One glutamate stood out on this target, a PEGA domain-containing protein from Nitrospinaceae. It lay on a strand where the starting nanobody met it through backbone, packing and charge alike. The structures and binding effects described here were inferred by computation, not observed in experiments.

Target sequence: MQYIQVKYPERRQVLMDDVEVGFTRDREGKECVLEIPEGSHTIRLGGLHDFLPLAQDVDLSQTSRDNPQRLEFIPATDRIPAP

Starting nanobody: QVQLVESGGGSVQAGGSLRLSCAASGNIRSINVVGWFRQAPGKEREGVAALALFNGKTYYADSVKGRFTVSLDNAKNTVYLQMNSLKPEDTALYYCAARTYFSREGLDDPSEYQYWGQGTQVTVSA

Predicted structure:
């Protein structure tokens, strides 16, 4: 099993290859670390399509719960970040 | 599988300009970030610039900020690095790289990128 952390400002369902695998945050607002199978997967959020990018691909190997693959989605209604 | 091919390298005198190209082919819809890296002899590969494809946002190393500009030509699936006011310190082998996911972390970290070009040499003489 491999591990991902999906960053988003709100609690949203995380979908791996269109299958629900958990949430971005728990009900207390803490970021979650999710277990998913090794290999190539497409990650997106559930619910309204108000986030960017609409989907992202990862190819998971050599992750751990303490060192997950991190990826980020940004709310589409916010101004595009200037960083 | 994504293929990246750099071009546009060469020799110039200090103060000159060059434009590097990174042509992408294959499964390019899977790419979220394109980064430029460089490696001078005897040094580690360092991040130079990055472009987030979904919104066009660019990121630059402090050493090149204000002199280098990244841009995208969607019609040609090509990312450019315009290098102005070149210095001898900019001499290096330049690589483009592609990352399938987006995070604001690790934009300058070569280990975060899945696909790499072969590199193009830039030489800046005093």
């Amino acid at each position: 099993m491999q591990y991902i952390q999906v960053k988003y400002p709100e609690r949203r369902q995380v979908l791996m290859d269109d299958v629900e695998v958990g949430f971005t945050r728990d009900r207390e607002g803490k970021e979650c670390v999710l277990e998913i199978p090794e290999g190539s997967h497409t990650i997106r959020l559930g619910g309204l399509h108000d986030f960017l990018p609409l989907a992202q691909d990862v190819d998971l190997s050599q992750t751990s719960r303490d060192n997950p693959q991190r990826l980020e989605f940004i709310p589409a209604t916010d101004r595009i970040p200037a960083p | 599988q994504v293929q990246l091919v750099e071009s546009g390298g060469g020799s110039v005198q200090a103060g000159g300009s060059l434009r590097l190209s990174c042509a992408a082919s294959g499964n390019i819809r899977s790419i979220n970030v394109v980064g430029w890296f460089r490696q001078a002899p005897g040094k580690e590969r360092e991040g130079v610039a990055a472009l987030a494809l979904f919104n066009g946002k660019t990121y630059y190393a402090d050493s090149v900020k204000g002199r280098f500009t990244v841009s995208l030509d969607n019609a040609k699936n090509t990312v450019y690095l315009q290098m102005n006011s070149l210095k001898p310190e900019d001499t290096a082998l330049y690589y483009c790289a592609a990352r399938t996911y987006f995070s604001r972390e690790g934009l300058d970290d070569p280990s975060e990128y899945q696909y790499w070009g072969q590199g193009t040499q830039v030489t800046v003489s005093a």

Numbering runs sequentially along each chain, without an antibody scheme, and all mutations were in the binder. The glutamate was the target's Glu72. It shared the site with strand residues including Gln56, Asp57, Asp59, Gln69 and Leu71, and with a hydrophobic loop patch made of Leu52, Pro53 and Ile74. The binder's CDR3 lay against the strands, while its CDR2 covered the patch.

Round 1 combined Tyr101Ile and Ser103Gly in CDR3. Tyr101 had packed against the target's Gln56, Gln69 and Leu71 and hydrogen-bonded to Gln69, while Ser103 had only brushed Arg70, Leu71 and Glu72. The variant ranked worse than the starting design and was dropped. It could not be placed on the target with confidence. A branched isoleucine may have fitted poorly, or glycine may have loosened the loop, but the pair could not be separated.

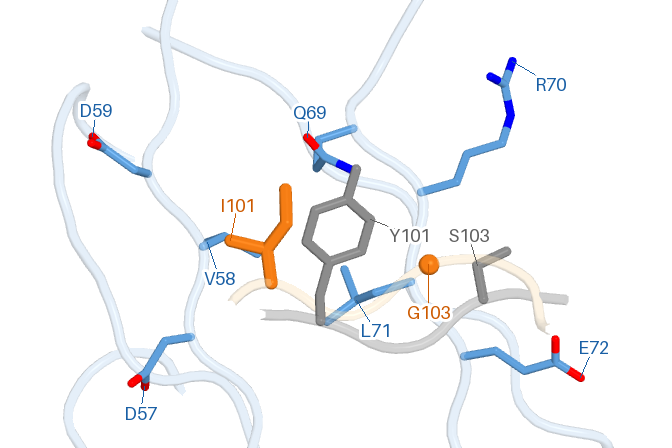
Tyr101Ile and Ser103Gly, laid onto the earlier pose near target Asp57 to Asp59 and Gln69 to Glu72, with old side chains gray, new ones orange and target residues blue. Here and below, any dashes link polar atoms that lie close in one sampled model; only those that persist from model to model count as bonds in the text.

Round 2 paired Lys57Ala in CDR2 with Arg104Val in CDR3. The lysine had grazed the target's Ala82, and the arginine had formed a salt bridge with Glu72. Predicted affinity decreased, so the starting design stayed. No reliable pose emerged. Since valine cannot pair with a carboxylate, losing the salt bridge was the likelier cause, although the other mutation may have contributed.

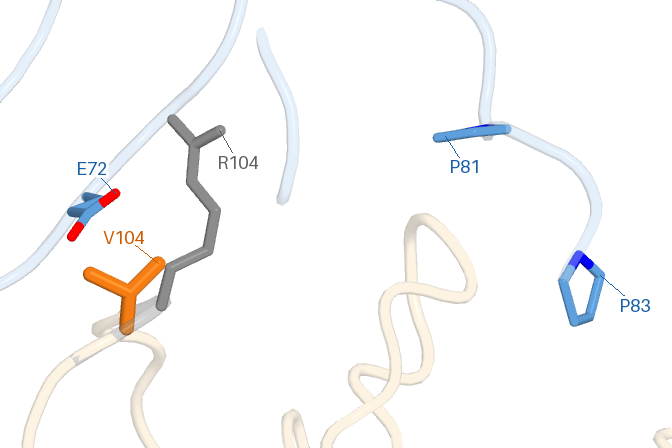
Arg104Val with the target's Glu72, Pro81 and Pro83.

Round 3 tested Gln114Lys, at a CDR3 position that had no consistent contact with the target. Predicted affinity increased, and this became the best design so far. The lysine formed a salt bridge with the target's Asp59. Its long, positively charged side chain apparently made use of an acidic group that the neutral glutamine had left unengaged.

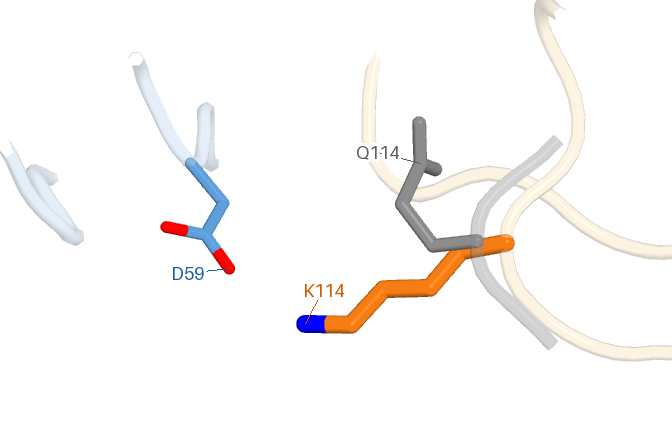
Gln114Lys with the target's Asp59.

Round 4 introduced Phe54Asp in CDR2, where the ring had rested on the target's Leu52, Pro53, Ile74 and Ile80. This ranked far worse than the best design so far and was discarded. The binder no longer had a confident pose. Aspartate is short and charged, so it would probably cover little of this hydrophobic patch and would pay to shed water there.

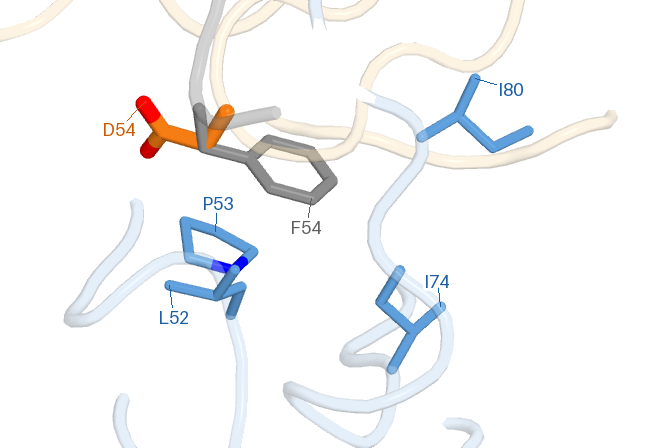
Phe54Asp with the target's Leu52, Pro53, Ile74 and Ile80.

In round 5, Asn32Met in CDR1 accompanied Phe54Met. Asn32 had packed against the target's Pro53, part of the patch under the binder's Phe54. Predicted affinity was lower, and neither mutation was kept. The pose was again uncertain. Methionine is hydrophobic, but its flexible chain may have been a poor substitute for a flat ring, and the loss of Asn32 could equally have mattered.

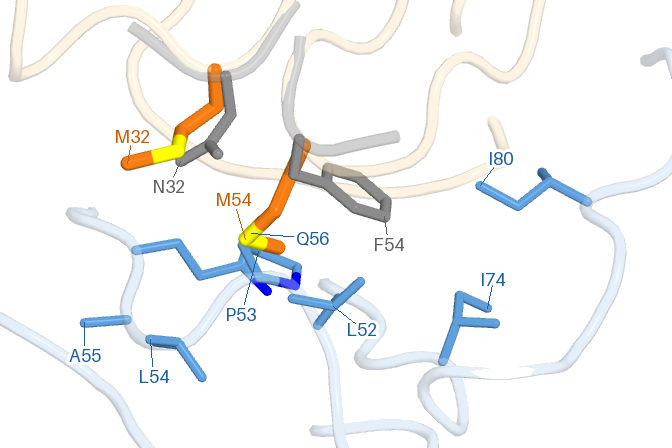
Phe54Met and Asn32Met, laid onto the earlier pose near target Leu52 to Gln56, Ile74 and Ile80.

Round 6 made the CDR1 mutation Ser30Arg. The serine had been only marginally in contact with the target's Asp57. The variant ranked better, and Arg30 was carried forward alongside Lys114. The arginine formed a salt bridge with Asp57, suggesting that extra reach and positive charge had turned a near miss into a useful interaction.

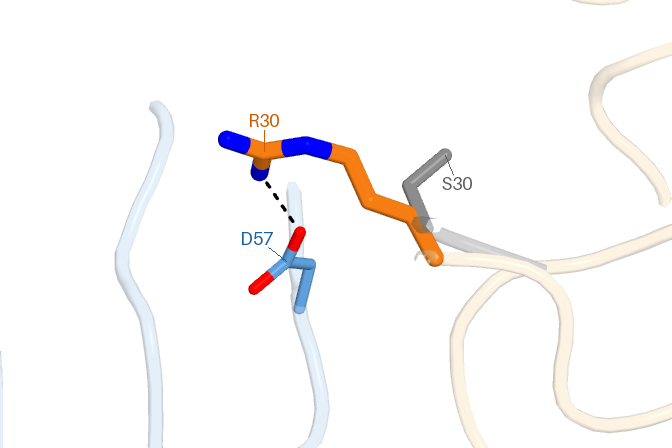
Ser30Arg with the target's Asp57.

Round 7 tried Phe102Trp in CDR3. The phenylalanine had packed on the target's Glu72 and Ile74, and its backbone had hydrogen-bonded to Gln56 and to the backbone of Glu72. Predicted affinity decreased, leaving the best design so far unchanged. Tryptophan kept the hydrogen bonds and the packing on Glu72 but lost Ile74, and the salt bridge from binder Glu105 to target Lys7 also disappeared. The larger ring probably could not settle into the same space.

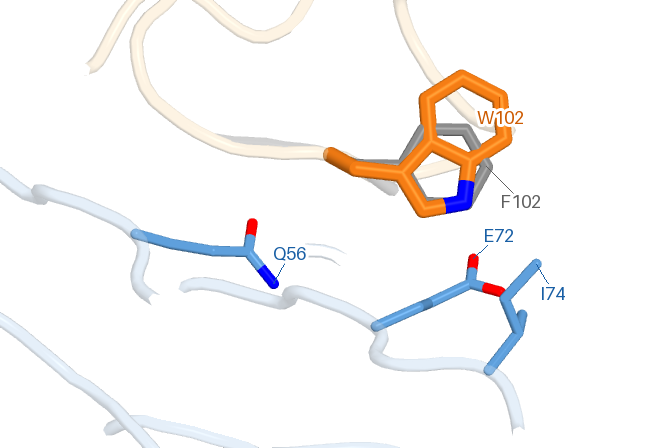
Phe102Trp with the target's Gln56, Glu72 and Ile74.

Round 8 brought together Phe54Ser and, in CDR3, Glu105Trp. Phe54 had covered the target's Leu52, Pro53 and Ile74, while Glu105 had formed salt bridges with Lys7 and Arg70. Predicted affinity was far lower, and the pair was rejected. Serine only skimmed the target's Pro53, Ile74 and Arg79, and tryptophan packed on Arg70 with no salt bridge. The binder's Phe102 also lost Ile74, and its Arg104 came close to the similarly charged target Lys7. Weaker packing and less favorable electrostatics plausibly both played a part.

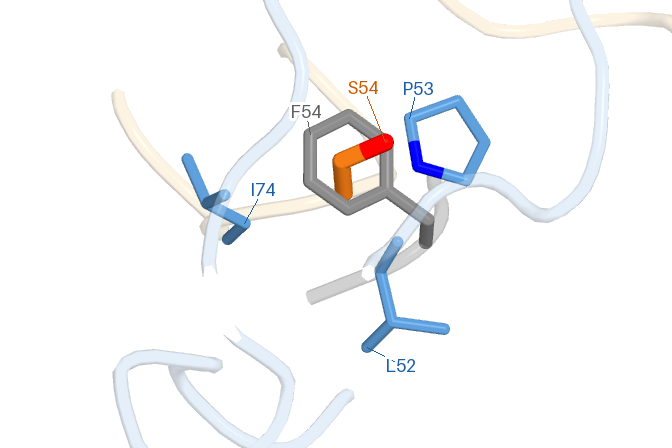
Phe54Ser with the target's Leu52, Pro53 and Ile74.

Round 9 tested Glu112Asn, at a CDR3 residue that had lightly touched the target's Gln69. The variant ranked about the same, so the glutamate stayed. Asparagine made no persistent contact, and at this stage the position seemed to have little to lose.

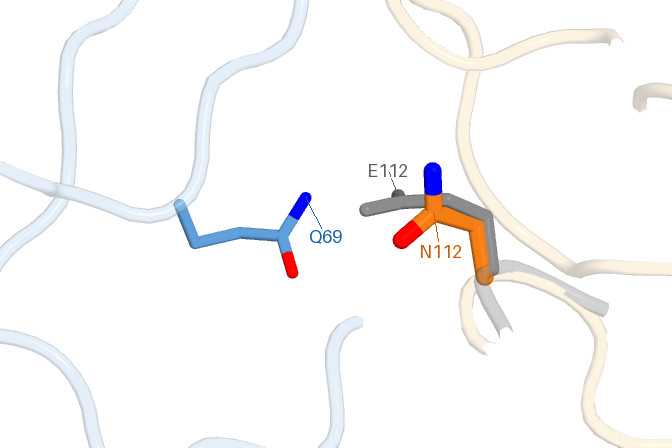
Glu112Asn with the target's Gln69.

Round 10 made Ala52Leu in CDR2, where the alanine had no regular contact with the target. Predicted affinity was higher, and the mutation joined the best design so far. The leucine did not engage the target either. Elsewhere, binder Arg30 gained a hydrogen bond to target Thr42 and binder Asn32 gained one to the backbone of Ala55, while Glu105 lost its salt bridge to Lys7. The larger side chain may have repositioned the neighboring loops, but any such effect was indirect.

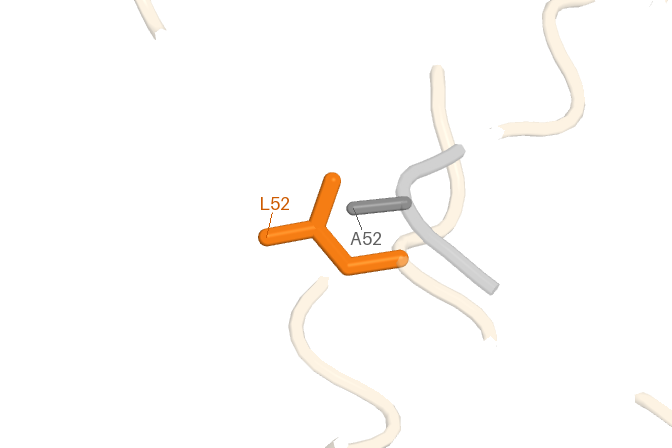
Ala52Leu, with no target residue close enough to be drawn.

Round 11 introduced Thr100Tyr in CDR3. The threonine had packed on the target's Asp57 and hydrogen-bonded to its backbone through both main chain and side chain. The variant ranked worse and was set aside. Tyrosine still packed on Asp57, but the hydrogen bonds were gone, and the binder's neighboring Tyr101 lost its packing on Gln56 and Val58. The bulky ring likely pushed this stretch off the target strand, which a compact threonine could approach closely.

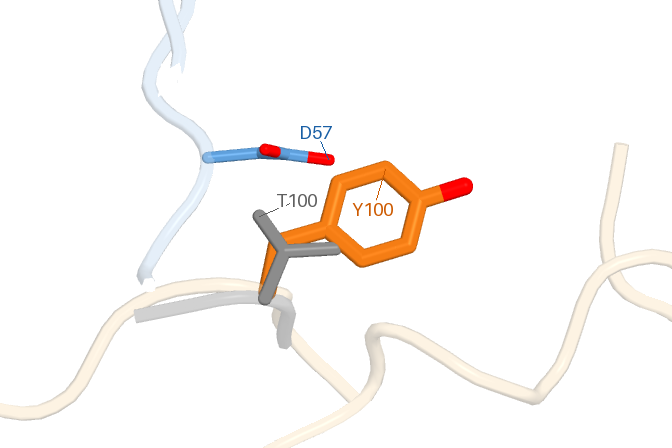
Thr100Tyr with the target's Asp57.

Round 12 combined Leu53Met in CDR2 with Tyr101Trp. Leu53 had made no lasting target contact, whereas Tyr101 had packed on the target's Gln56, Val58 and Gln69. Predicted affinity increased, and both mutations were carried forward. Methionine stayed out of contact, and tryptophan packed on Val58 and Leu71. Binder Phe102 gained packing on target Pro53, while Arg30 lost its hydrogen bond to Thr42. More hydrophobic contact may have helped, though neither mutation could be credited alone.

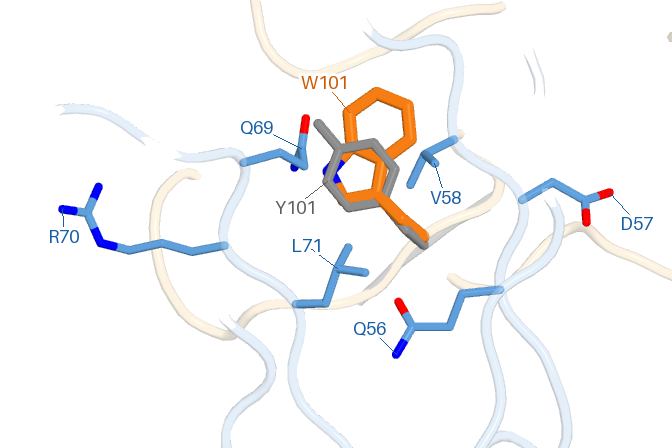
Tyr101Trp with the target's Gln56 to Val58 and Gln69 to Leu71.

Round 13 followed with Trp101Asn, replacing the ring that lay on the target's Val58 and Leu71. This ranked better and became the best design so far. Asparagine made only glancing contact with the target's Gln56, Asp57, Val58, Gln69 and Leu71. Around it, however, binder Ser103 packed on Leu71, Glu112 hydrogen-bonded to Gln69, and the salt bridge from Lys114 to Asp59, which had lapsed, returned. A small polar residue may have let the rest of CDR3 settle closer. Evidently a ring was not required here, and size alone did not explain the results at this position.

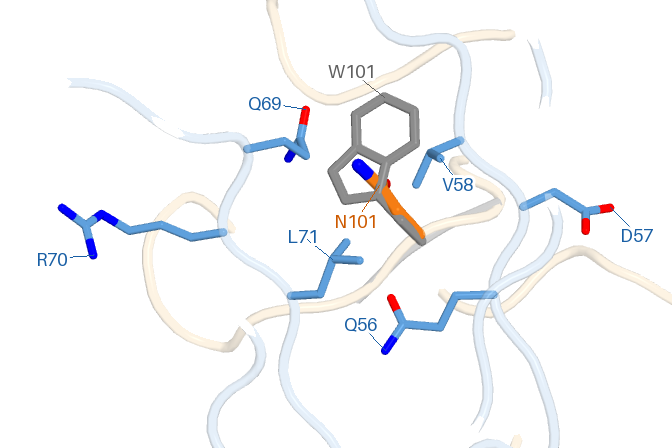
Trp101Asn with the target's Gln56 to Val58 and Gln69 to Leu71.

Round 14 paired Gly56Ser in CDR2 with Asn101Arg. The glycine had not been in steady contact with the target, and the asparagine had sat lightly against the strands around Val58 and Leu71. Predicted affinity decreased sharply, so both were dropped. There was no trustworthy pose to inspect. Arginine may have put a charge against those hydrophobic residues, or CDR2 may have needed a backbone shape that favors glycine.

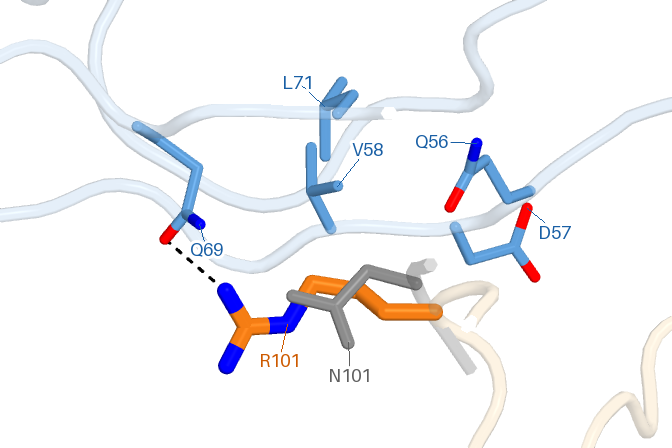
Asn101Arg with the target's Gln56 to Val58, Gln69 and Leu71.

Round 15 tested Phe102Ile. By then the phenylalanine packed on the target's Pro53 and Glu72, with its backbone still bonded to Gln56 and Glu72. The variant ranked far worse and was not kept. Its placement on the target was uncertain. Isoleucine is hydrophobic but branches near the backbone and lacks a flat face, so shape probably mattered as well as hydrophobicity.

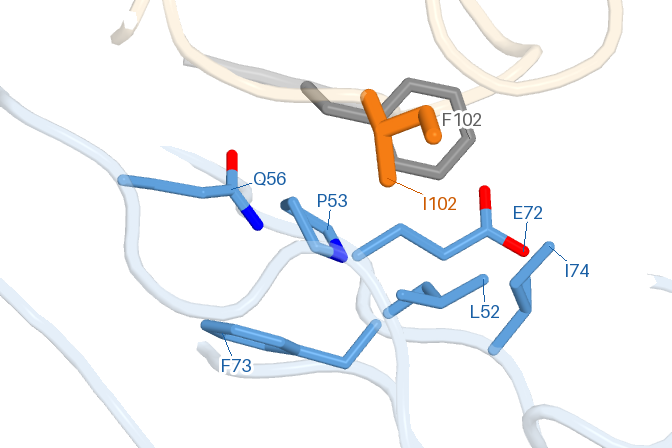
Phe102Ile with the target's Leu52, Pro53, Gln56, Glu72, Phe73 and Ile74.

Round 16 put Phe102Ser at the same position, replacing the ring that lay on the target's Pro53 and Glu72. Predicted affinity was far lower, and phenylalanine stayed. No dependable pose was found. Serine has the same backbone groups, so the ring was probably needed to hold them in place. Taken with tryptophan and isoleucine, this pointed to a close fit for phenylalanine.

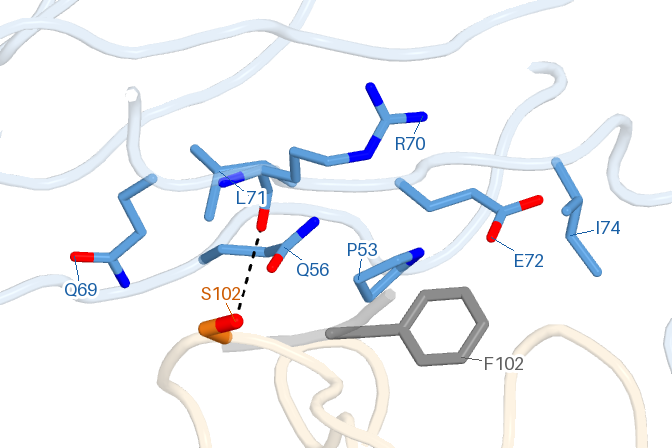
Phe102Ser with the target's Pro53, Gln56, Gln69 to Glu72 and Ile74.

The overall best was the design from round 13, which differed from the start by Ser30Arg, Ala52Leu, Leu53Met, Tyr101Asn and Gln114Lys. It ranked far better than the starting nanobody, and its interface was predicted with confidence.

Final sequence: QVQLVESGGGSVQAGGSLRLSCAASGNIRRINVVGWFRQAPGKEREGVAALLMFNGKTYYADSVKGRFTVSLDNAKNTVYLQMNSLKPEDTALYYCAARTNFSREGLDDPSEYKYWGQGTQVTVSA

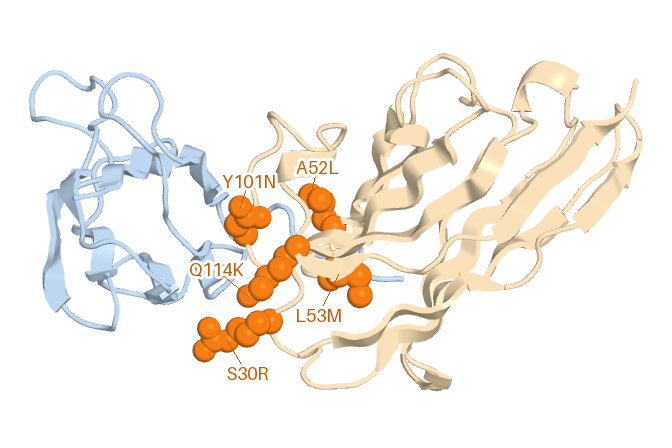
The whole final complex, with the target pale blue, the binder pale orange and the side chains that differ from the start as orange spheres.

For this target, the predictions favored a binder with phenylalanine at both 54 and 102. The first covered the target's Leu52, Pro53 and Ile74, and the second packed on Pro53 and Glu72 while its backbone bonded to Gln56 and Glu72. A compact Thr100 held the binder against the backbone of target Asp57. Around that core, the predictions favored long, positive side chains facing the target's acids: Arg30 at Asp57, Lys114 at Asp59 and, on less direct evidence, Arg104 at Glu72.

A small, polar Asn101 suited the final CDR3, with the binder's Ser103 on target Leu71, Glu112 at Gln69 and Asn32 at Pro53 and Ala55 in support. Leucine at binder position 52 was favored despite making no steady target contact. The predictions argued against polar or charged residues on the hydrophobic patch, a bulky ring at binder position 100, and larger, branched or small replacements for Phe102.